Designing a minibinder against IscR

The target is the HTH-type transcriptional regulator IscR from Planctomycetia, or possibly one domain of it.

Target sequence: MFSQTAEYAVRAVVWLAQHKEGGPVGNQTIAEGTQVSVSYLAKILQALAKAELLSSRRGAGGGFELISDIGQLTVLDVVNAVDPIQKFEACPLKLMTHKRKRCPMHASLNEAAEKVEQVLSGYTIADLLKDKSRPTPMADTTRDSSRYRSSI

Starting binder: GIRDIFSELLRQLVRDAKNADNPDSDEIVREWKQLIEAAQEPDNEDEIYVFLQVWRRIQEIFRRYFS

Here is the predicted structure of the unmutated complex.
Amino acid sequence: MFSQTAEYAVRAVVWLAQHKEGGPVGNQTIAEGTQVSVSYLAKILQALAKAELLSSRRGAGGGFELISDIGQLTVLDVVNAVDPIQKFEACPLKLMTHKRKRCPMHASLNEAAEKVEQVLSGYTIADLLKDKSRPTPMADTTRDSSRYRSSI
Amino acid sequence: GIRDIFSELLRQLVRDAKNADNPDSDEIVREWKQLIEAAQEPDNEDEIYVFLQVWRRIQEIFRRYFS
């Protein structure tokens, strides 16, 4: 069980923003463009549509289409639609009498989560498209950096 | 950049884990340090995606030891 949902949701939204002029796009085409499995992507696209970031249309010529303004849609908005950043509450009541003082990690992680939210809210989807001079390494160094997946 | 913000955030979390009176803190620190090293390796991915990946792994490690 792994939860790459937020990353894949952002990749899907960026891809759809780049292909907006073609109209709605089916799951298979989006999966090929994002290199996400079709079944995993289907769950993500449904969550994004439920959050009203995408529209969905059935039938021939149907699929998903980005309906939000990419100049205002933030990475945080996308993350919140599919995998909200959770804050950690204080310990349950039966444990709170003493141990709250002894576990600063809840406070530190909640502070970190707030900083993560601040970072993600500072980037719009349009900002990510401007960085799309994307490192398709047609140049000299080719395969080394893209194999960074297993430890993250 | 994002990578600098991320590194400082992780270093603060490692300091706090070392100072926590938690029997698993050594393992938590070890796992988080591995994430710091992995996130700093050169690659061709946009920093935002690396940032999302590592933040999620931090939360998974935390939930494993504090759930």
């Amino acid at each position: 069980m792994f939860s790459q949902t937020a990353e894949y949701a952002v990749r899907a939204v960026v891809w759809l923003a780049q292909h907006k002029e073609g109209g709605p796009v089916g799951n298979q085409t989006i999966a090929e463009g994002t290199q996400v499995s079709v079944s995993y992507l289907a769950k993500i696209l449904q969550a994004l549509a439920k959050a009203e970031l995408l529209s969905s249309r059935r039938g021939a010529g149907g699929g998903f289409e980005l309906i939000s303004d990419i100049g205002q849609l933030t990475v945080l908005d996308v993350v919140n639609a599919v995998d909200p950043i959770q804050k950690f509450e204080a310990c349950p009541l039966k444990l709170m009498t003493h141990k709250r003082k002894r576990c600063p990690m809840h406070a530190s992680l909640n502070e970190a989560a707030e900083k993560v939210e601040q970072v993600l809210s500072g980037y719009t989807i349009a900002d990510l498209l401007k960085d799309k001079s994307r490192p398709t390494p047609m140049a000299d160094t080719t395969r080394d950096s893209s194999r960074y997946r297993s430890s993250i | 950049g994002i990578r600098d913000i991320f590194s400082e955030l992780l270093r603060q979390l490692v300091r706090d884990a070392k100072n926590a009176d938690n029997p698993d803190s050594d393992e938590i620190v070890r796992e988080w340090k591995q994430l710091i090293e992995a996130a700093q390796e050169p690659d061709n991915e946009d920093e935002i995606y690396v940032f999302l990946q590592v933040w999620r792994r931090i939360q998974e490690i935390f939930r494993r030891y504090f759930s």

Every complex here is a computer model, and every binding outcome is a prediction drawn from such models, not a measurement.

What do p.Ile48Leu, p.Phe51Asn and p.Phe66Tyr do to the starting binder? All lie in helix 3, where Ile48 touches target Val75 and Leu128, Phe51 covers target Val116, Val119 and Leu120, and Phe66 meets target Met105.

Result: The mutant ranks far worse and cannot be placed reliably on the target. A small, polar asparagine facing a hydrophobic patch is the likeliest cause, though the changes are not separated.

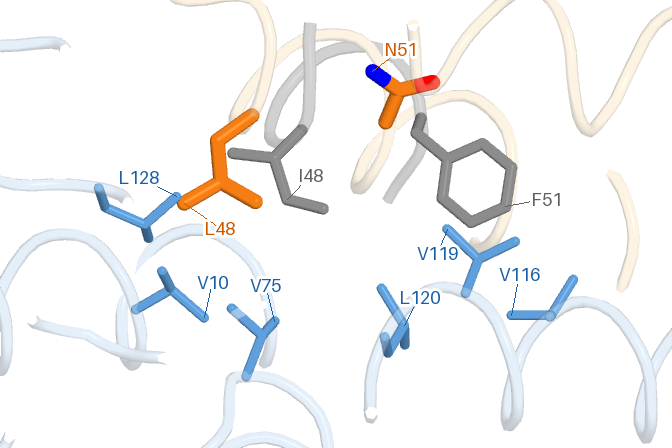
The p.Ile48Leu and p.Phe51Asn changes near target Val75, Val116 and Leu120, with old side chains gray, new ones orange and target residues blue. Throughout, dashed lines are the polar contacts of just the one model drawn; the discussion ignores those that don't recur across predictions.

How does the starting binder take p.Ala38Trp, p.Tyr49Asp and p.Gln53Tyr? Ala38 in helix 2 has no regular partner. In helix 3, Tyr49 lies against target Val10 and Arg11, and Gln53 hydrogen-bonds to target Glu7.

Result: It ranks far worse, with no dependable binding position. Aspartate may put an unwelcome negative charge near target Glu7 while giving up hydrophobic contact.

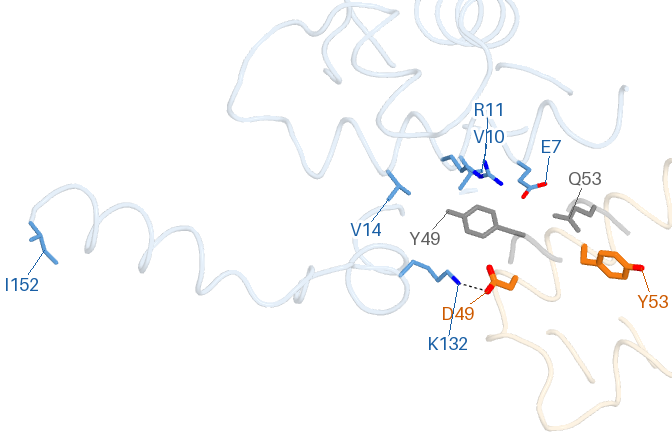
The p.Tyr49Asp and p.Gln53Tyr changes beside target Glu7, Val10 and Arg11.

What about p.Phe6Gln, p.Leu52Ile and p.Glu60Asp? Phe6 in helix 1 makes no lasting contact, while in helix 3 Leu52 touches target Leu120 and Glu60 grazes target Ser3.

Result: This mutant ranks better and becomes the current lead. The binder shifts, bringing Ile52 against target Ala6 and Glu7, and both Asp60 and Arg57 against target Phe2. Gln6 stays out of contact. A closer fit to the target's N-terminal end may explain the gain, but no single change can claim it.

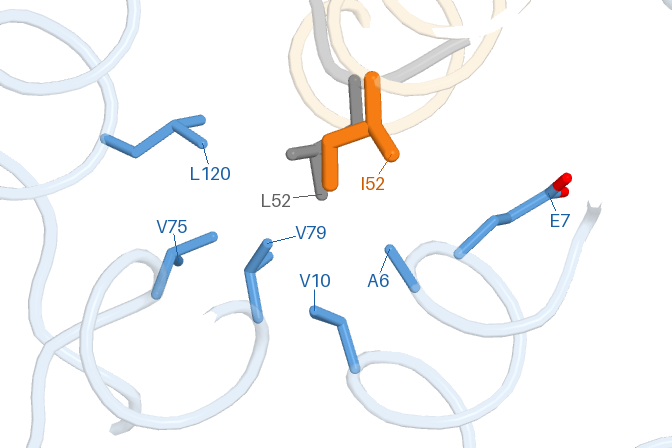
The p.Leu52Ile change among target Ala6, Glu7 and Leu120.

Can the current lead accommodate p.Ile2Leu, p.Ile52Gln and p.Ile58Met? Ile2 in helix 1 rests on target Val119 and Tyr123, Ile52 meets target Ala6 and Glu7, and Ile58 in helix 3 brushes target Leu109.

Result: The ranking is far worse, and the complex is uncertain. Glutamine at 52 is the main suspect, since it puts a polar amide into largely hydrophobic surroundings.

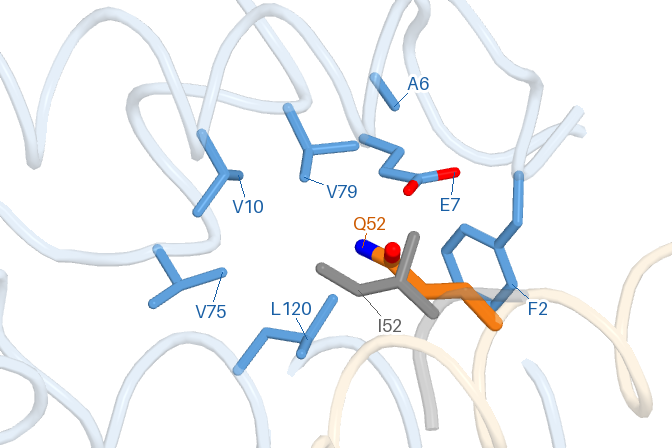
The p.Ile52Gln change near target Ala6, Glu7 and Val79.

What follows from p.Arg3Ala, p.Asp43Asn and p.Ile61Arg? Neither Arg3 in helix 1 nor Asp43 in the loop before helix 3 holds a steady contact, and Ile61 in helix 3 only skims target Phe2.

Result: The mutant ranks far worse, without a trustworthy placement. Such sparse contacts do not explain the loss.

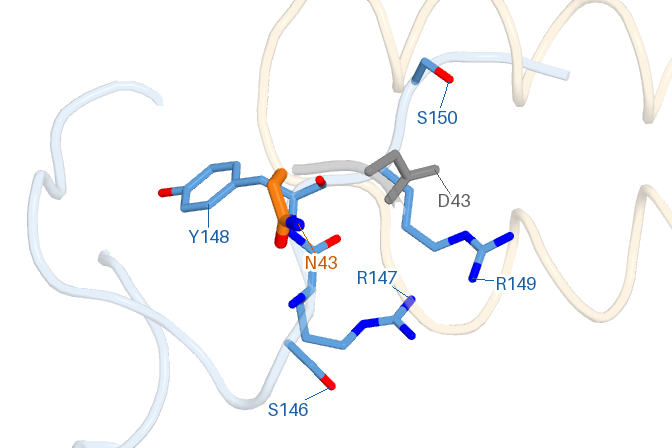
The p.Asp43Asn change near target Arg147, Tyr148 and Arg149.

How do p.Asp43Leu, p.Arg63Ile and p.Phe66Ser fare? Asp43 has no fixed partner. Near the end of helix 3, Arg63 hydrogen-bonds to target Gln86, and Phe66 now touches target Leu93.

Result: Together they rank far worse. Leu43 gains side-chain contact and a backbone hydrogen bond with target Tyr123, and Ser66 meets target Pro92, but Ile63 cannot keep the bond to Gln86. The binder moves, and helix 1 loses contacts with target Ser108, Ala112 and Val119. The new contacts apparently fail to repay those losses.

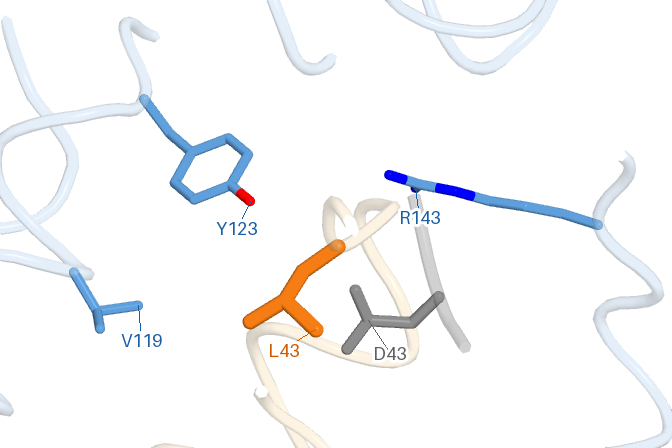
The p.Asp43Leu change near target Val119 and Tyr123.

What happens with p.Leu9Pro, p.Arg56Tyr and p.Arg64Asn? Leu9 in helix 1 sits against target Ala112 and Lys115. In helix 3, Arg56 forms a salt bridge with target Asp83, and Arg64 lightly touches target Phe2.

Result: This combination ranks far worse and yields no convincing complex. Proline lacks the backbone hydrogen a helix needs, so it could disrupt helix 1 and mask whatever the other changes do.

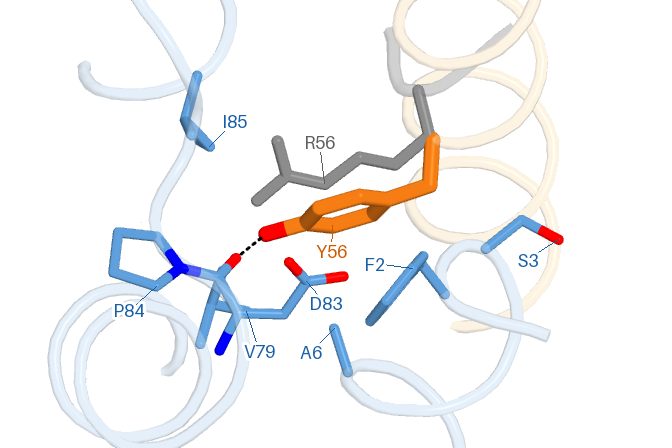
The p.Arg56Tyr change beside target Ala6, Val79 and Asp83.

Where do p.Ile5Val, p.Asn44Leu and p.Glu45Val leave the design? Ile5 in helix 1 touches target Lys115 and Val119. In the loop, Asn44 has no consistent contact, and Glu45 sits near the similarly charged target Glu7.

Result: It ranks far worse. Leu44 reaches target Tyr123, Leu128 and Asp131, and Val45 also meets Leu128, but the shorter Val5 keeps only Val119. The binder shifts, and Ile52 trades target Ala6 for Leu120. The hydrophobic loop may be pulling helix 3 out of a more favorable position.

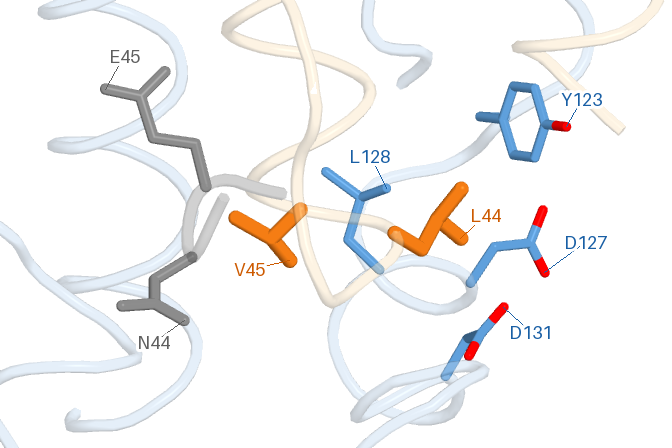
The p.Asn44Leu and p.Glu45Val changes near target Tyr123, Leu128 and Asp131.

What is the effect of p.Leu9Tyr, p.Glu47Phe and p.Phe62Arg? Leu9 meets target Ala112 and Lys115. In helix 3, Glu47 lacks a steady partner, while Phe62 nestles among target Phe88, Pro92, Met105 and Leu109.

Result: The mutant ranks far worse, its position unresolved. Burying arginine's charge in that hydrophobic pocket is probably costly, though either other change could contribute.

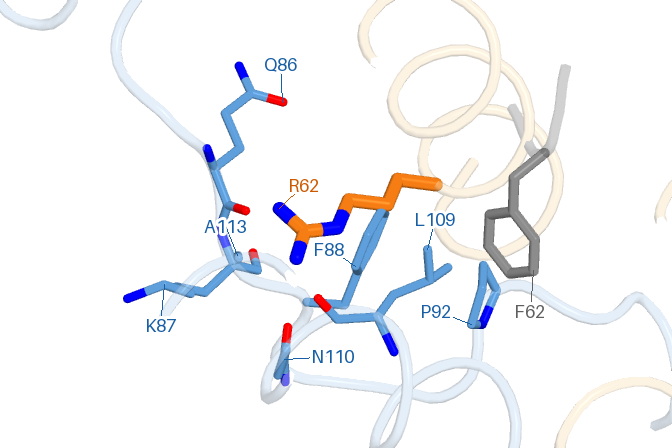
The p.Phe62Arg change near target Phe88, Pro92 and Leu109.

What does p.Arg57Phe do alone? Arg57, in helix 3, lies against target Phe2.

Result: It ranks far worse, and no reliable complex emerges. Pairing two aromatic rings might look attractive, but arginine's flexible, charged side chain may suit this spot better.

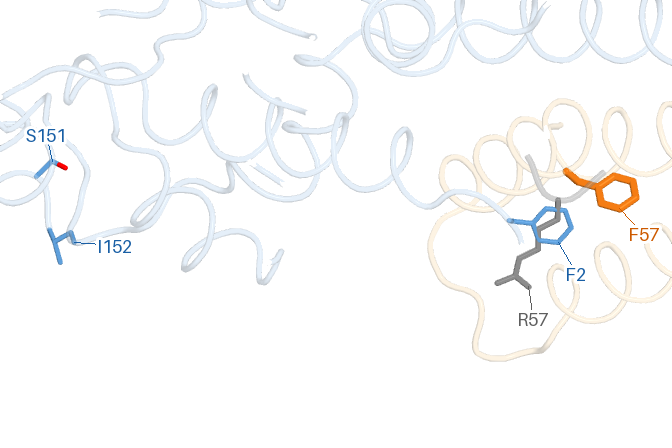
The p.Arg57Phe change beside target Phe2.

How about p.Leu13Asn, p.Glu41Gln and p.Glu47Ala? Leu13 in helix 1 contacts target Ser108, Leu109 and Ala112. Neither Glu41 in the loop nor Glu47 touches the target consistently.

Result: Far worse is the ranking here, with the binder's placement in doubt. Asparagine probably cannot replace leucine's hydrophobic contact, although losing the glutamates may matter too.

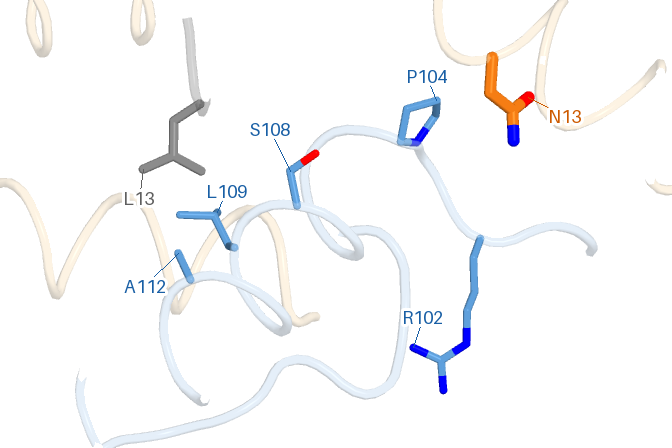
The p.Leu13Asn change near target Ser108, Leu109 and Ala112.

What comes of p.Asp43Ser, p.Gln59Arg and p.Phe62Trp? Asp43 has no regular contact, Gln59 in helix 3 just reaches target Gln86, and Phe62 occupies the pocket by target Phe88.

Result: The mutant ranks worse. Trp62 keeps target Phe88, Met105 and Leu109 but loses Pro92, while Arg59 makes only glancing contacts and Ser43 none that last. The binder shifts, separating Ala20 from target Pro104. Tryptophan may have suitable chemistry but too much bulk.

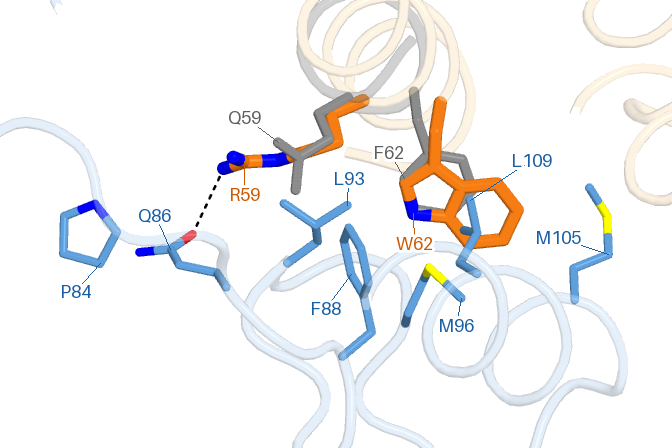
The p.Phe62Trp and p.Gln59Arg changes near target Gln86, Phe88 and Met105.

How does the current lead respond to p.Asp46Glu, p.Ile58His and p.Phe62Gln? Loop residue Asp46 has no steady partner, Ile58 grazes target Leu109, and Phe62 fills its neighboring pocket.

Result: It ranks far worse and finds no credible binding position. Making both 58 and 62 polar probably leaves the surface around target Leu109 poorly matched.

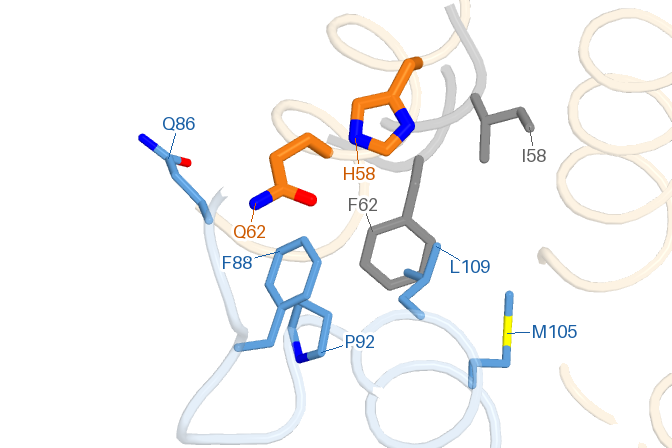
The p.Phe62Gln and p.Ile58His changes near target Phe88, Met105 and Leu109.

What do p.Asp24Tyr, p.Ile52Asn and p.Arg56Asp bring? Asp24 in helix 2 makes no lasting contact, Ile52 touches target Ala6 and Glu7, and Arg56 pairs with target Asp83.

Result: This mutant ranks far worse, with no dependable model of the complex. Asp56 would be expected to repel target Asp83, and Asn52 again makes a hydrophobic position polar.

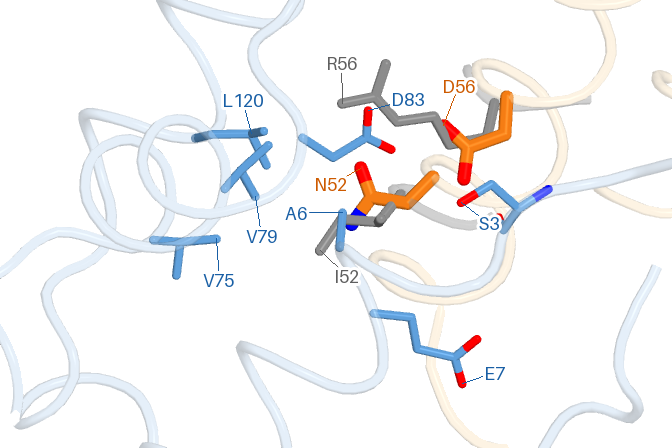
The p.Ile52Asn and p.Arg56Asp changes near target Ala6, Glu7 and Asp83.

Does p.Glu47Leu matter by itself? Glu47, early in helix 3, holds no steady contact with the target.

Result: The mutant ranks far worse and cannot be positioned with confidence. The contacts offer no explanation, but this cautions against blaming only the obvious interface changes in the earlier mutants that also replaced Glu47.

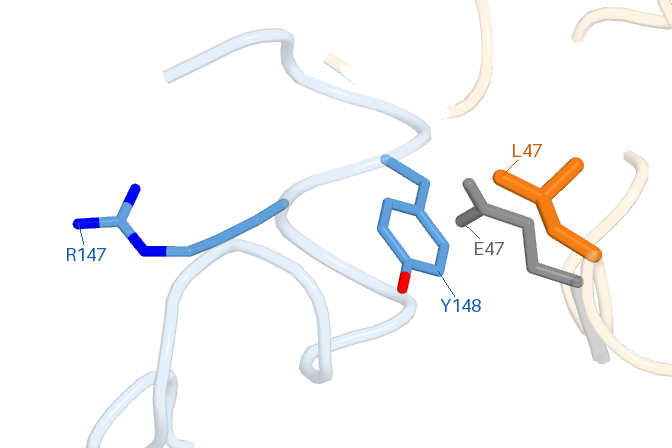
The p.Glu47Leu change near target Arg147 and Tyr148.

And p.Asp16Leu on its own? Asp16, in helix 1, touches and hydrogen-bonds to target Ser108.

Result: It ranks far worse. Leu16 reaches target Met105, Ser108 and Leu109 but cannot form the hydrogen bond. The binder moves, and although Trp55 gains target Ile85, Ile5, Ala20 and Trp32 lose contacts. The polar link probably helps hold helix 1 in register.

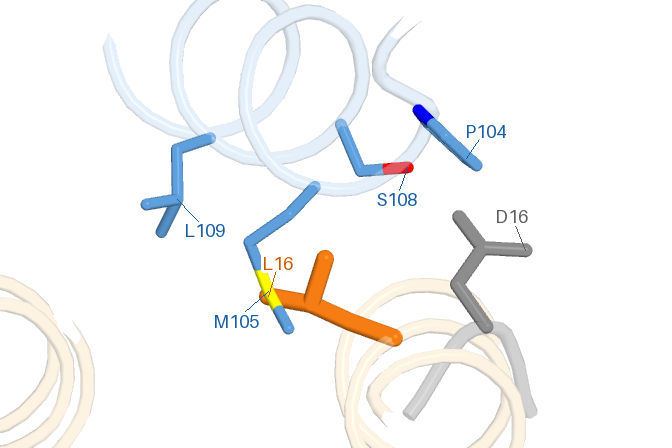
The p.Asp16Leu change beside target Met105, Ser108 and Leu109.

What do p.Ala20Phe, p.Tyr49Leu and p.Gln53Arg add up to? Ala20, in the loop after helix 1, touches target Pro104 and Met105. Tyr49 lies on target Glu7, Val10 and Arg11, and Gln53 hydrogen-bonds to Glu7.

Result: The mutant ranks better and takes over as the current lead. Phe20 extends its contact to target Cys103, Leu49 keeps target Glu7 and Val10, and Arg53 forms a salt bridge with Glu7. Ile52 also reaches target Leu120. Charge pairing and fuller hydrophobic contact are both plausible contributors, and the changes remain unseparated.

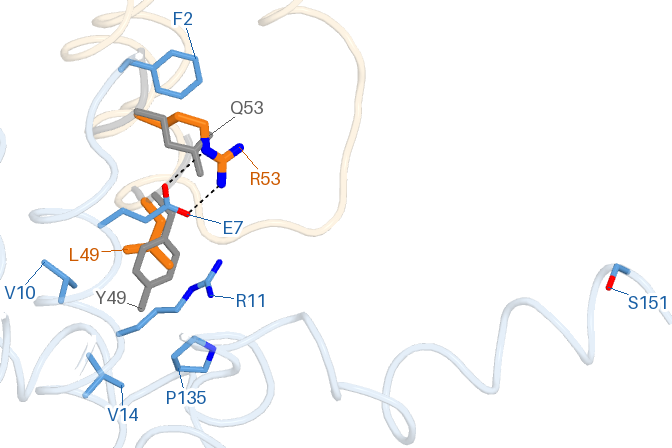
The p.Tyr49Leu and p.Gln53Arg changes beside target Glu7, Val10 and Arg11.

What does p.Arg56Tyr do alone in this background? Arg56 forms a salt bridge with target Asp83 and hydrogen-bonds to its backbone.

Result: It ranks better, and the change is kept. Tyr56 gives up the salt bridge but retains the backbone hydrogen bond and adds contact with target Ala6 and Val79. Ile52 gains target Val10, and Gln59 bonds to the backbone of target Gln86. The ring seems to fill hydrophobic space while its hydroxyl can serve the polar partner. Its earlier poor showing therefore probably reflects its companions, especially Pro9, though the background also differs.

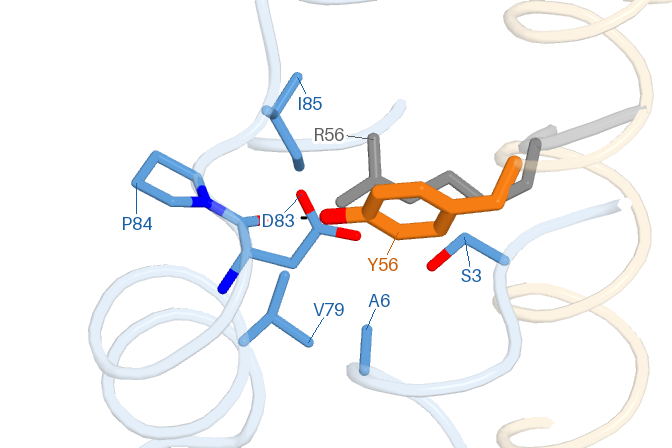
The p.Arg56Tyr change among target Ala6, Val79 and Asp83.

That mutant is the best design overall, ranking far better than the start, with a confidently predicted interface. It carries p.Phe6Gln, p.Ala20Phe, p.Tyr49Leu, p.Leu52Ile, p.Gln53Arg, p.Arg56Tyr and p.Glu60Asp.

Final binder: GIRDIQSELLRQLVRDAKNFDNPDSDEIVREWKQLIEAAQEPDNEDEILVFIRVWYRIQDIFRRYFS

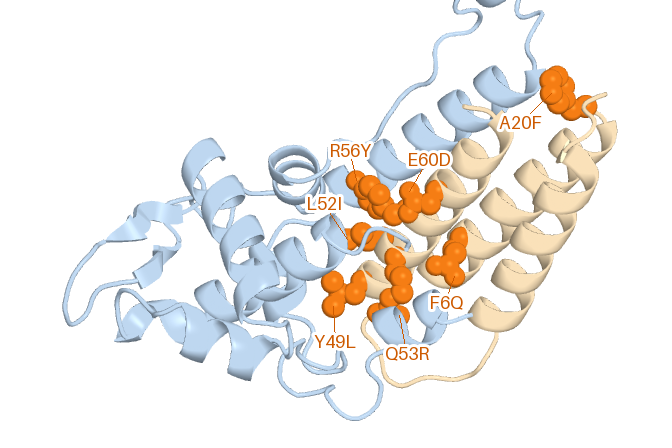
The final complex, with the target pale blue, the binder pale orange and side chains that differ from the start as orange spheres.

The predictions favor a broad hydrophobic face. Binder Ile2, Ile5, Leu9, Leu13, Phe51 and Trp55 line the target helix bearing Leu109, Ala112, Val116 and Val119. Phe20 and Trp32 cover target Met105, and Phe62 fits beside target Phe88. Positions 48, 49 and 52 suit aliphatic side chains facing target Val75, Val10 and Ala6. Several of these preferences rest only on contacts or grouped changes.

Around that face, the models favor specific polar partners: Asp16 for target Ser108, Arg53 for target Glu7, Arg63 for target Gln86, and Tyr56 for the backbone of target Asp83 and the hydrophobic surface beside it. Arg57 and Glu47 are best kept, even though contacts do not explain the latter. The predictions argue against polar or charged replacements at 13, 51, 52 and 62, aspartate near target Glu7 or Asp83, proline within helix 1, and hydrophobic additions that gain local contact while shifting the rest of the binder.